# Fitting a helical minibinder to ribonuclease P protein

How can a small protein recognize a surface where positive charges surround exposed nonpolar groups? Acidic side chains can pair with arginine and lysine, but pulling a charge out of water is costly, and nonpolar groups need partners of matching shape. This was the problem posed by the ribonuclease P protein component from Actinomyces, whose site combined valine-bearing strands with basic helical and loop segments.

Target sequence: MLRSEDFSAAVRSGARSGSRRLVVHYCAGPNYGPDSRPEADAAGAVDALPQARVGIVVSKKQVARATHRNRIKRRVRALMRARLDTLEPGARVVVRGLAGADGATSEQLAADLDRLLARSRHLAHTGRRR

Starting 70-residue minibinder: NEEIEEMRFARLFMKEQGHPEVARQYEEALDRIEEIAEENGGDIDAVEVDDYEDIMDEVEDAFDEAIDAQ

Computed backbone of the complex, before any changes:
Amino acid sequence: MLRSEDFSAAVRSGARSGSRRLVVHYCAGPNYGPDSRPEADAAGAVDALPQARVGIVVSKKQVARATHRNRIKRRVRALMRARLDTLEPGARVVVRGLAGADGATSEQLAADLDRLLARSRHLAHTGRRR
Amino acid sequence: NEEIEEMRFARLFMKEQGHPEVARQYEEALDRIEEIAEENGGDIDAVEVDDYEDIMDEVEDAFDEAIDAQ
């Protein structure tokens, strides 16, 4: 018997995983998977295949100072840019910066991102099973 | 401008997650930022973060609240 939370994850196209520093939300795109094909017949533009998209959010309730929020965003953005080619086509990823990200080293943020991306992607695929 | 692109993405993300009221807040924020760009010669890349930071902060708080309520 599925719990209500598990059913909700199976209905949505995404999953999340977090640490004290970051939360990663990973949503598969509509064209993900071996049964999907590129949007090639949209004006025949195979080069316009869906690219992964990444957003970063750091709220005031998590990190009160604006300069600190901006610094966290810049650091996370750079780390995610280096990882874009590891994301599935059409993936939609949001990274949320938490209070623990303030003052964290780039090595700590990178280790968190690698672990959370792998876990959230895994959960997104297993949550799609009925 | 990466910040603006991320806000456009966040709007769509909120709509897909079932938070159309937050998506609307992002739409309004983007409209206000475009007005600022027009006041500065129409170049959105010339708009400094300091000029729209409060607008961005408000929608990011709304984003966080919506996601935490899920």
């Amino acid at each position: 018997m599925l719990r209500s939370e598990d059913f909700s994850a199976a209905v949505r196209s995404g999953a999340r995983s977090g640490s004290r520093r970051l939360v990663v939300h990973y949503c598969a795109g509509p064209n993900y998977g071996p049964d999907s094909r590129p949007e090639a017949d949209a004006a025949g533009a195979v080069d316009a295949l869906p690219q992964a998209r990444v957003g970063i959010v750091v709220s005031k309730k998590q990190v009160a100072r604006a300069t600190h929020r901006n610094r966290i965003k810049r650091r996370v953005r750079a780390l995610m840019r280096a990882r874009l080619d590891t994301l599935e086509p059409g993936a939609r990823v949001v990274v949320r910066g938490l209070a623990g990200a303030d003052g964290a080293t780039s090595e700590q943020l990178a280790a968190d991102l690698d672990r959370l991306l792998a876990r959230s992607r895994h959960l997104a695929h297993t949550g799609r099973r009925r | 401008n990466e910040e603006i692109e991320e806000m456009r993405f966040a709007r769509l993300f909120m709509k897909e997650q079932g938070h159309p009221e937050v998506a609307r807040q992002y739409e309004e924020a983007l409209d206000r930022i475009e007005e600022i760009a027009e006041e500065n010669g129409g170049d959105i890349d010339a708009v400094e973060v300091d000029d729209y930071e409060d607008i961005m902060d408000e929608v990011e708080d709304a984003f966080d609240e919506a996601i935490d309520a899920q």

The binder met the target through helices 1 and 3, and each candidate was made from the best design so far and compared with it. All structures and binding changes were computed predictions rather than measurements.

## I67L

The prediction marked I67L as a probable improvement in binding. In binder helix 3, Ile67 had rested against target Arg96. Leucine kept that contact, reached target His25 and made a backbone hydrogen bond with target Arg16. Elsewhere, binder Phe13 met target Arg92, while binder Asp64 and Gln70 gained backbone hydrogen bonds with target Arg96 and Arg16, respectively. Moving the side-chain branch outward may have let the helix settle more closely. The substitution was carried forward.

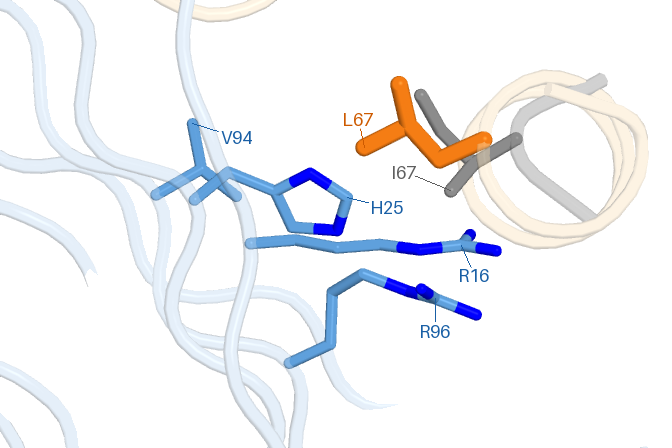
I67L, with the old side chain in gray, the new one in orange, and target Arg16, His25, Val94 and Arg96 in blue. In every panel, a dashed line is a polar contact in that particular model; the description keeps to bonds found in a majority of the models.

## Q17L

Placed in the best design so far, Q17L shifted predicted binding sharply for the worse. Gln17, in binder helix 1, had only grazed target Arg12, Ser13 and Cys27. Leucine instead met target Phe7 and Val11 and made a backbone hydrogen bond with Ser8, while the backbone bonds involving binder Asp64 and Gln70 disappeared. The new nonpolar contacts may have come at the expense of the fit elsewhere.

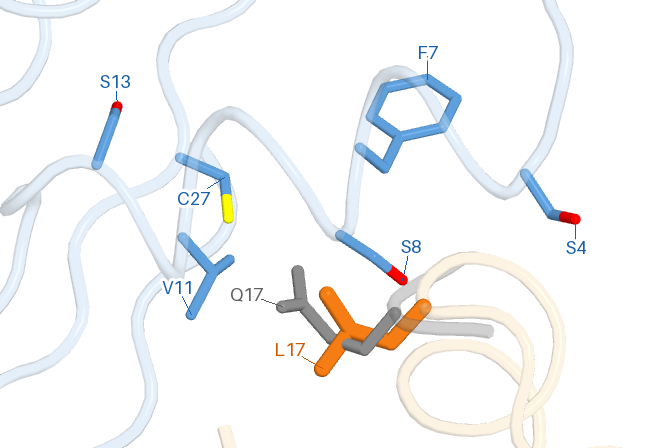
Q17L with target Phe7, Ser8, Val11, Ser13 and Cys27.

## L12K

With L12K, the modelled association seemed to deteriorate. Leu12 in binder helix 1 had brushed target Arg53, and lysine found no lasting partner. The contacts explained little, although a positive charge near that arginine could have been repelled.

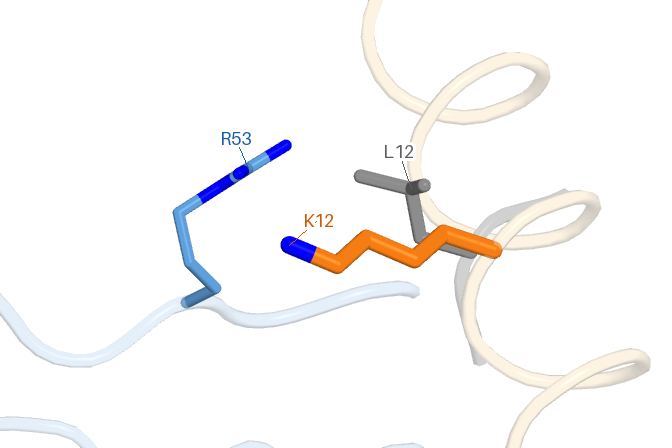
L12K beside target Arg53.

## Q70R

Q70R decreased the binder's predicted affinity. Gln70, in the binder's terminal loop, had made a backbone hydrogen bond with target Arg16, whereas arginine held no consistent contact. Binder Glu6 also lost its packing against target Arg77. An added positive charge plausibly discouraged the tail from approaching this basic surface.

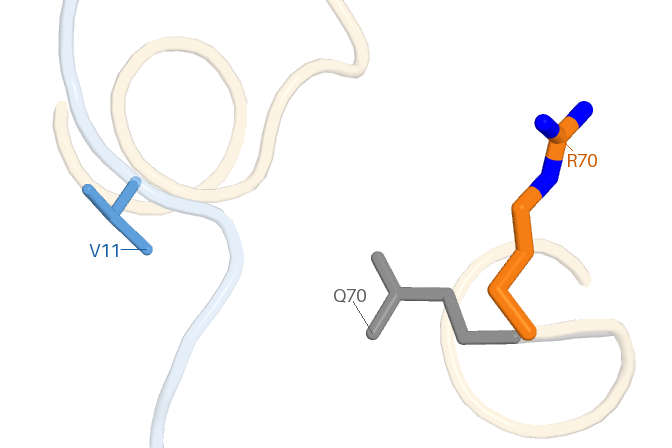
Q70R with target Val11.

## E60M

The E60M form was predicted to perform on a par with the best design so far. Glu60 in binder helix 3 had lain against target Val57 and formed a salt bridge with target Lys73. Methionine preserved only the valine contact, but binder Glu3 picked up Lys73, perhaps offsetting the loss. The substitution was not kept.

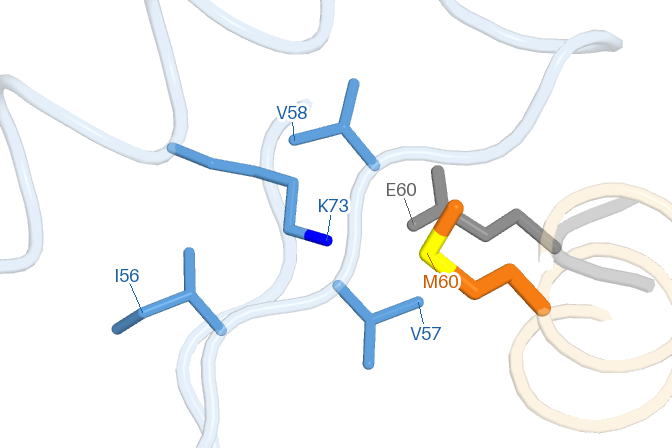
E60M with target Ile56, Val57, Val58 and Lys73.

## F9Y, Q17E and F63M

With F9Y, Q17E and F63M together, the computed interaction lost strength. Phe9 in binder helix 1 had covered a strand patch formed by target Arg53, Val54, Gly55, Arg92, Val93 and Val94. Tyrosine hydrogen-bonded to the backbone of Arg53 and Val93, but its packing was limited to Arg53 through Gly55.

Binder Glu17 remained as peripheral as the glutamine, and Met63 in helix 3 kept the phenylalanine's contacts with target Val57 and Val94. Poorer coverage of the patch was a possible cause, though no substitution was tested alone.

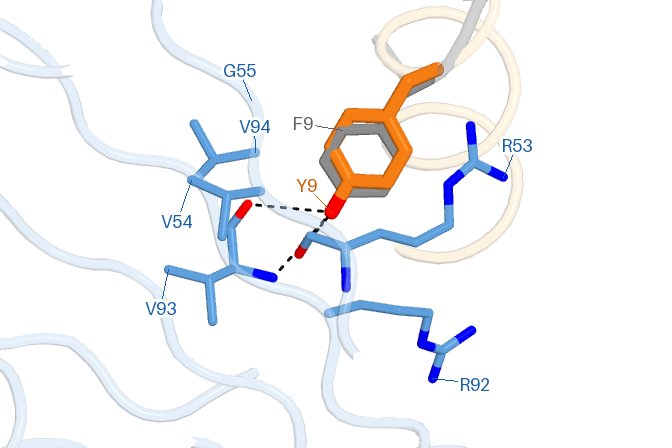
F9Y with target Arg53 to Gly55 and Arg92 to Val94.

## E16K

E16K was predicted to give a much worse binder. Glu16 in binder helix 1 had formed a salt bridge with target Arg92, while lysine lay against target Phe7 instead. Reversing the charge probably turned an attraction into a repulsion, which the new contact could not repay.

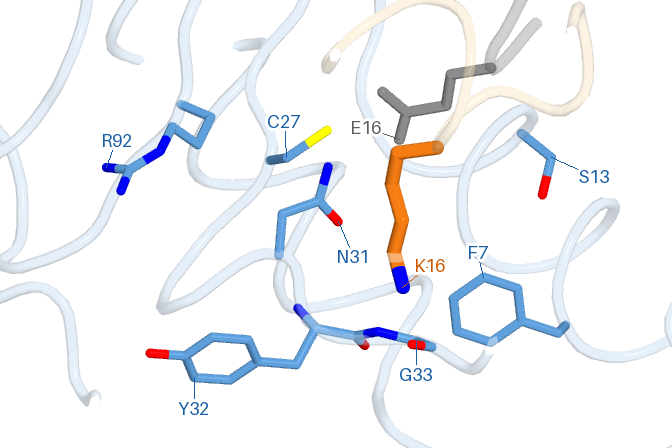
E16K with target residues including Phe7, Ser13, Cys27 and Arg92.

## F9R, E16P and D64A

Introducing F9R, E16P and D64A caused a large unfavorable shift in predicted binding. The candidate could not be placed reliably on the target, so its contacts were unknown. The binder had given up the Phe9 ring, the Glu16 charge facing target Arg92, and the Asp64 carboxylate facing target Ser59 and Arg96. Proline might also have distorted helix 1, but these effects could not be separated.

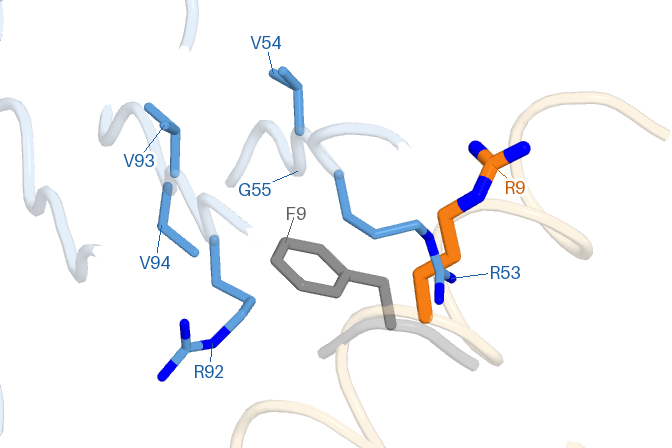
F9R, laid onto the earlier design's pose, with target Arg53 to Gly55 and Arg92 to Val94.

## D51N

With D51N, the computed association appeared to improve. Neither aspartate nor asparagine at this position in binder helix 3 made a persistent target contact, so the contacts did not explain the gain. Removing a charge may have eased repulsion within the very acidic helix. D51N was carried forward alongside I67L.

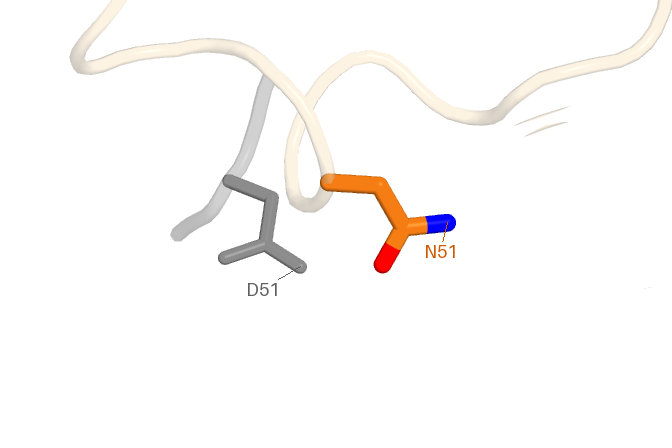
D51N, with no target residue near enough to be drawn.

## D68E

D68E left the binder's expected affinity essentially unaltered. Near the end of binder helix 3, either acid formed a salt bridge with target Arg96, although binder Asp64 lost its backbone hydrogen bond with that residue. The charge pair apparently tolerated a longer side chain. Asp68 was retained.

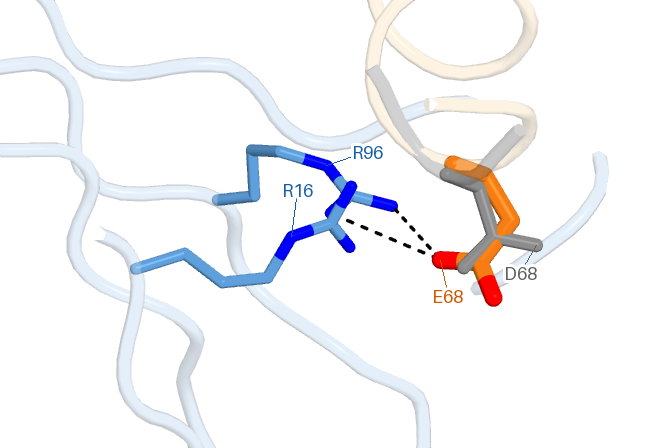
D68E with target Arg16 and Arg96.

## E2P, E6D and E53Q

The form carrying E2P, E6D and E53Q was predicted to outperform the best design so far. At the start of binder helix 1, where proline is usually tolerated, Pro2 still touched target Arg77 but gave up salt bridges to Arg77 and Arg81. The shorter binder Asp6 kept its salt bridge to Arg77, and now lay against target Gly55 and hydrogen-bonded to the backbone of Ile56.

In binder helix 3, Glu53 had by then only skimmed target Ala66 and Asn70, whereas glutamine rested on the former and hydrogen-bonded to the latter. Binder Gln17 also gained a hydrogen bond to target Ser13, and binder Asp61 one to the target's Lys61 backbone. These directional bonds may have outweighed the lost charge pairs. The credit belonged to the group, and all three were carried forward.

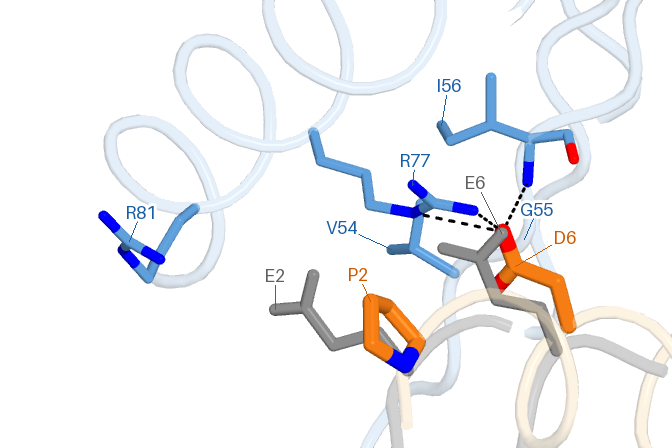
E6D and E2P with target Val54, Gly55, Ile56, Arg77 and Arg81.

## F9Y, D64A and Q70L

The candidate with F9Y, D64A and Q70L made a weaker predicted interaction than the best design so far. This time binder Tyr9 covered the whole strand patch while bonding to the backbone of target Arg53 and Val93. However, binder Ala64 could not maintain the polar bonds to target Ser59 and Arg96, and binder Leu70 let go of target Arg16. The recently gained contacts of binder Asp6 and Gln17 vanished too. Any of these losses could have contributed.

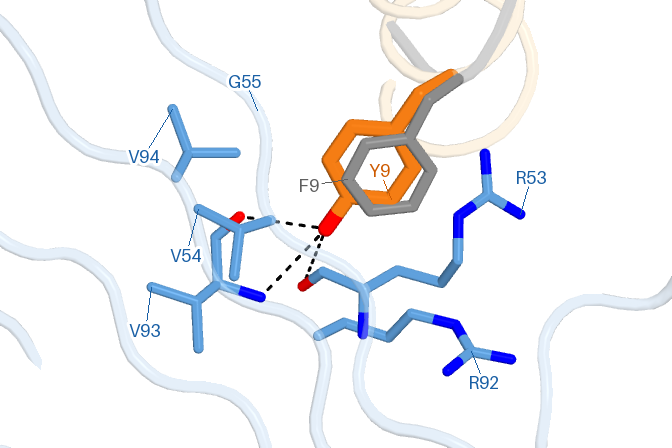
F9Y, with the old binder laid onto the new pose, beside target Arg53 to Gly55 and Arg92 to Val94.

## D64E

D64E was, by prediction, probably a neutral change. In binder helix 3, glutamate preserved the hydrogen bond to target Ser59 and the salt bridge to Arg96, and added packing against Gln62 and Arg96. The backbone bond with Arg96 was lost, as was binder Asp61's packing against target Lys60. Gains and losses seemed to cancel, and Asp64 stayed.

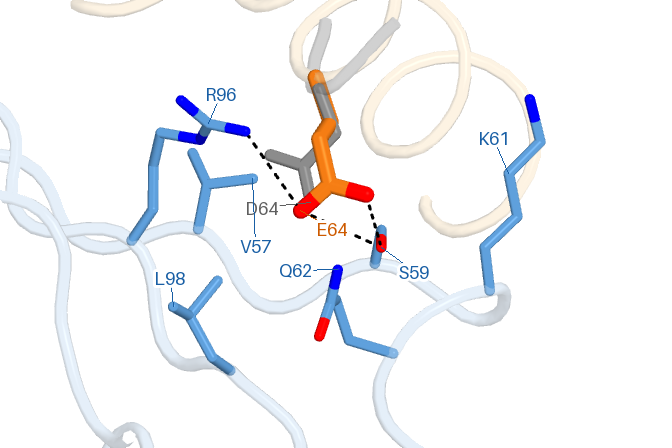
D64E with target residues including Ser59, Gln62 and Arg96.

## Q70Y

Added to the best design so far, Q70Y shifted modelled binding unfavorably. The binder's last residue exchanged its backbone hydrogen bond with target Arg16 for contact with target Phe7. The aromatic pairing may have drawn the tail away from a more useful position.

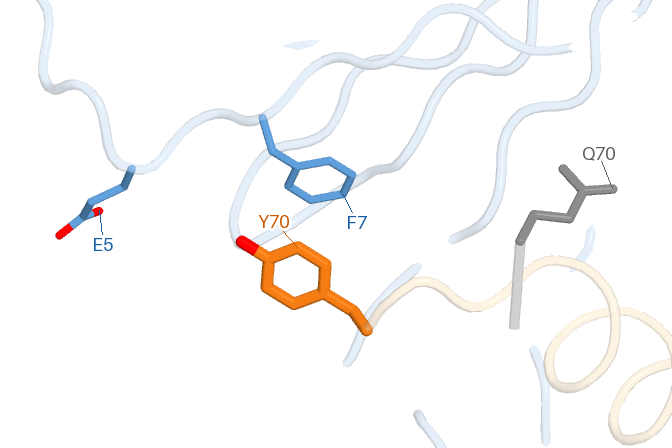
Q70Y, with the old binder laid onto the new pose, near target Glu5 and Phe7.

## P2L, F13M and Q70D

With P2L, F13M and Q70D, the predicted association seemed to weaken. Binder Leu2 touched target Arg77 as proline had. In helix 1, Phe13 had spanned target His25, Cys27, Arg92 and Val94, but methionine reached only the last two. Binder Asp70 scarcely met target Arg16.

Binder Asp6, Phe9 and Asp61 also lost contacts with target Gly55, Val94 and Lys61, respectively. A flexible chain may have covered the strands less well than a ring, although F13M was not isolated.

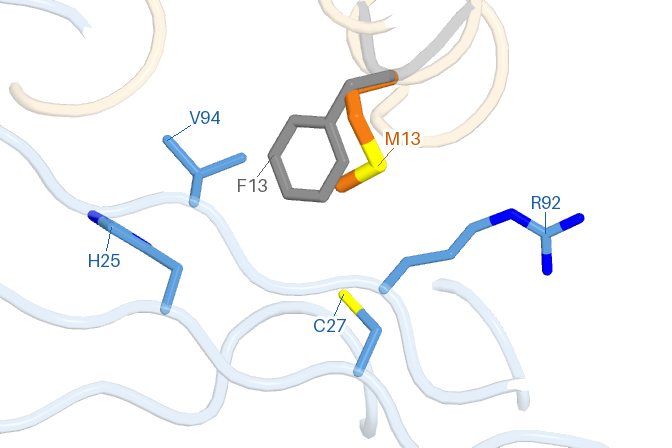
F13M with target His25, Cys27, Arg92 and Val94.

## F9D

F9D greatly decreased the binder's computed affinity. Aspartate formed a salt bridge with target Arg53, but touched only Arg53 and Val54 of the strand patch. Binder Leu12 gained contact with Arg53, while binder Asp6 lost target Gly55 and Ile56, and binder Gln17 lost its bond to target Ser13. Even a complementary charge appeared a poor exchange for broad nonpolar coverage.

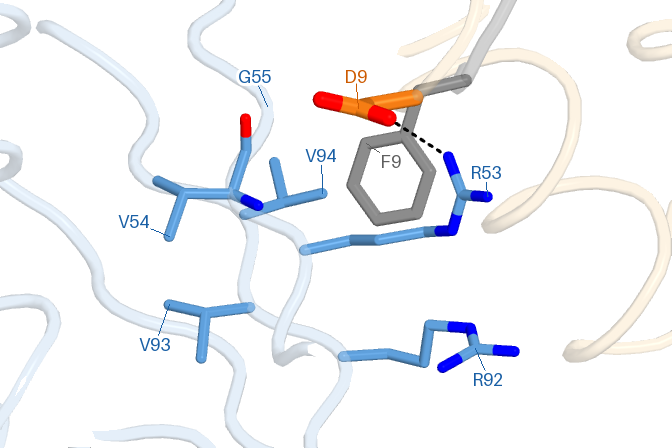
F9D with target Arg53 to Gly55 and Arg92 to Val94.

## F9H, D64N and D68F

The form combining F9H, D64N and D68F was predicted to perform far worse than the best design so far. Its placement was too uncertain for contacts to be read. A smaller, more polar ring replaced binder Phe9, and both acids that had paired with target Arg96 were removed. Weakening both helices' attachments at once was a plausible explanation.

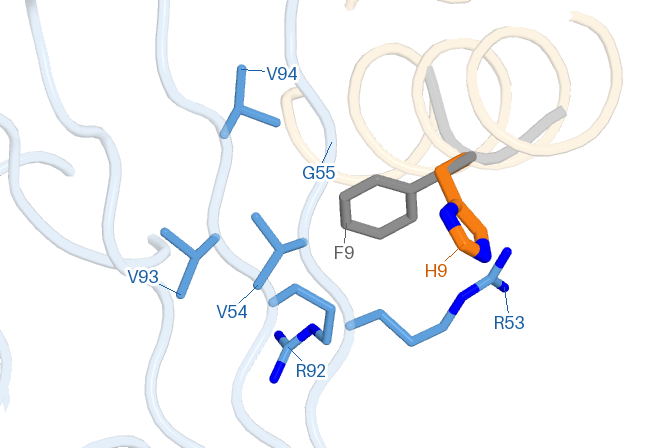
F9H, laid onto the earlier design's pose, with target Arg53 to Gly55 and Arg92 to Val94.

## F9I

The modelled interaction of the F9I candidate lost strength. Within the strand patch, isoleucine reached only target Arg53 and Gly55. Binder Glu5 gained a salt bridge to Arg53 and binder Asp6 leaned on target Ile56, but binder Phe13 lost target Arg92 and binder Asp64 lost its backbone bond with target Arg96. Nonpolar character alone seemed insufficient without the reach of a flat ring.

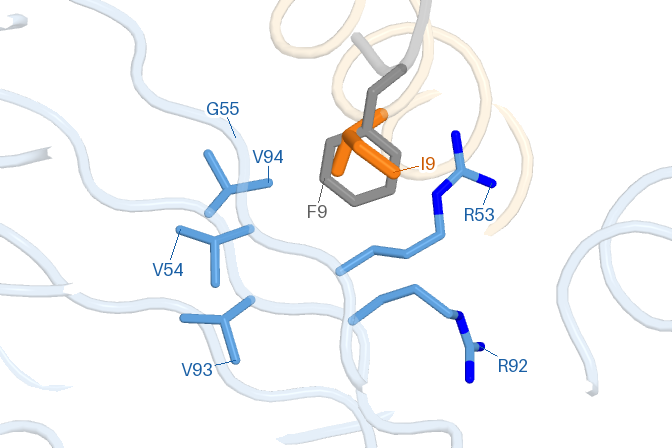
F9I with target Arg53 to Gly55 and Arg92 to Val94.

## The resulting design

The best design overall combined E2P, E6D, D51N, E53Q and I67L. It was predicted to bind far better than the start, with a confidently modelled interface.

Final sequence: NPEIEDMRFARLFMKEQGHPEVARQYEEALDRIEEIAEENGGDIDAVEVDNYQDIMDEVEDAFDEALDAQ

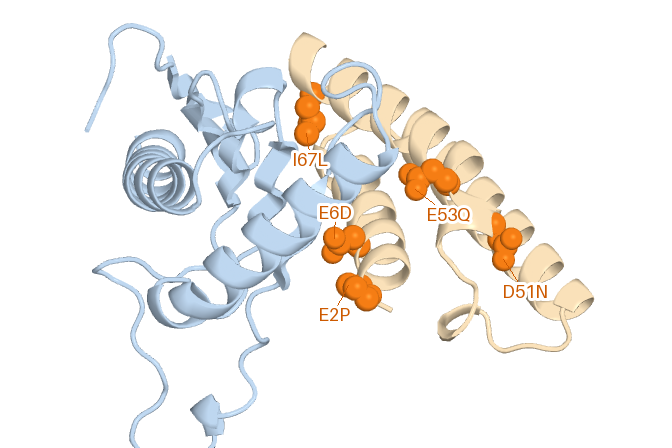
The final complex, with the target pale blue, the binder pale orange and the side chains that differ from the start as orange spheres.

## What this target wants from a binder

The predictions favored a nonpolar center over the target's strands. Binder Phe9 covered the patch around target Gly55 and Val93, and both isoleucine and aspartate fared worse there. Binder Phe13 and Phe63 extended the coverage around target Val94, though neither was varied alone. At binder position 67, leucine was preferred to isoleucine beside target His25 and Arg96.

Around that center, the favored design placed acids opposite the target's bases: binder Glu3 and Asp6 at Arg77, Glu16 at Arg92, Asp57 at Arg69, and Asp64 and Asp68 at Arg96. Either acid served at binder positions 64 and 68, while position 60 tolerated methionine. Hydrogen bonds involving binder Asp6, Gln17, Gln53, Asp61 and Gln70 completed the edge.

The predictions disfavored positive charges at binder positions 12, 16 and 70, as well as leucine at 17 and tyrosine at 70, both of which met target Phe7. Yet the best design was less acidic than the start, suggesting that the placement of charges mattered more than their total.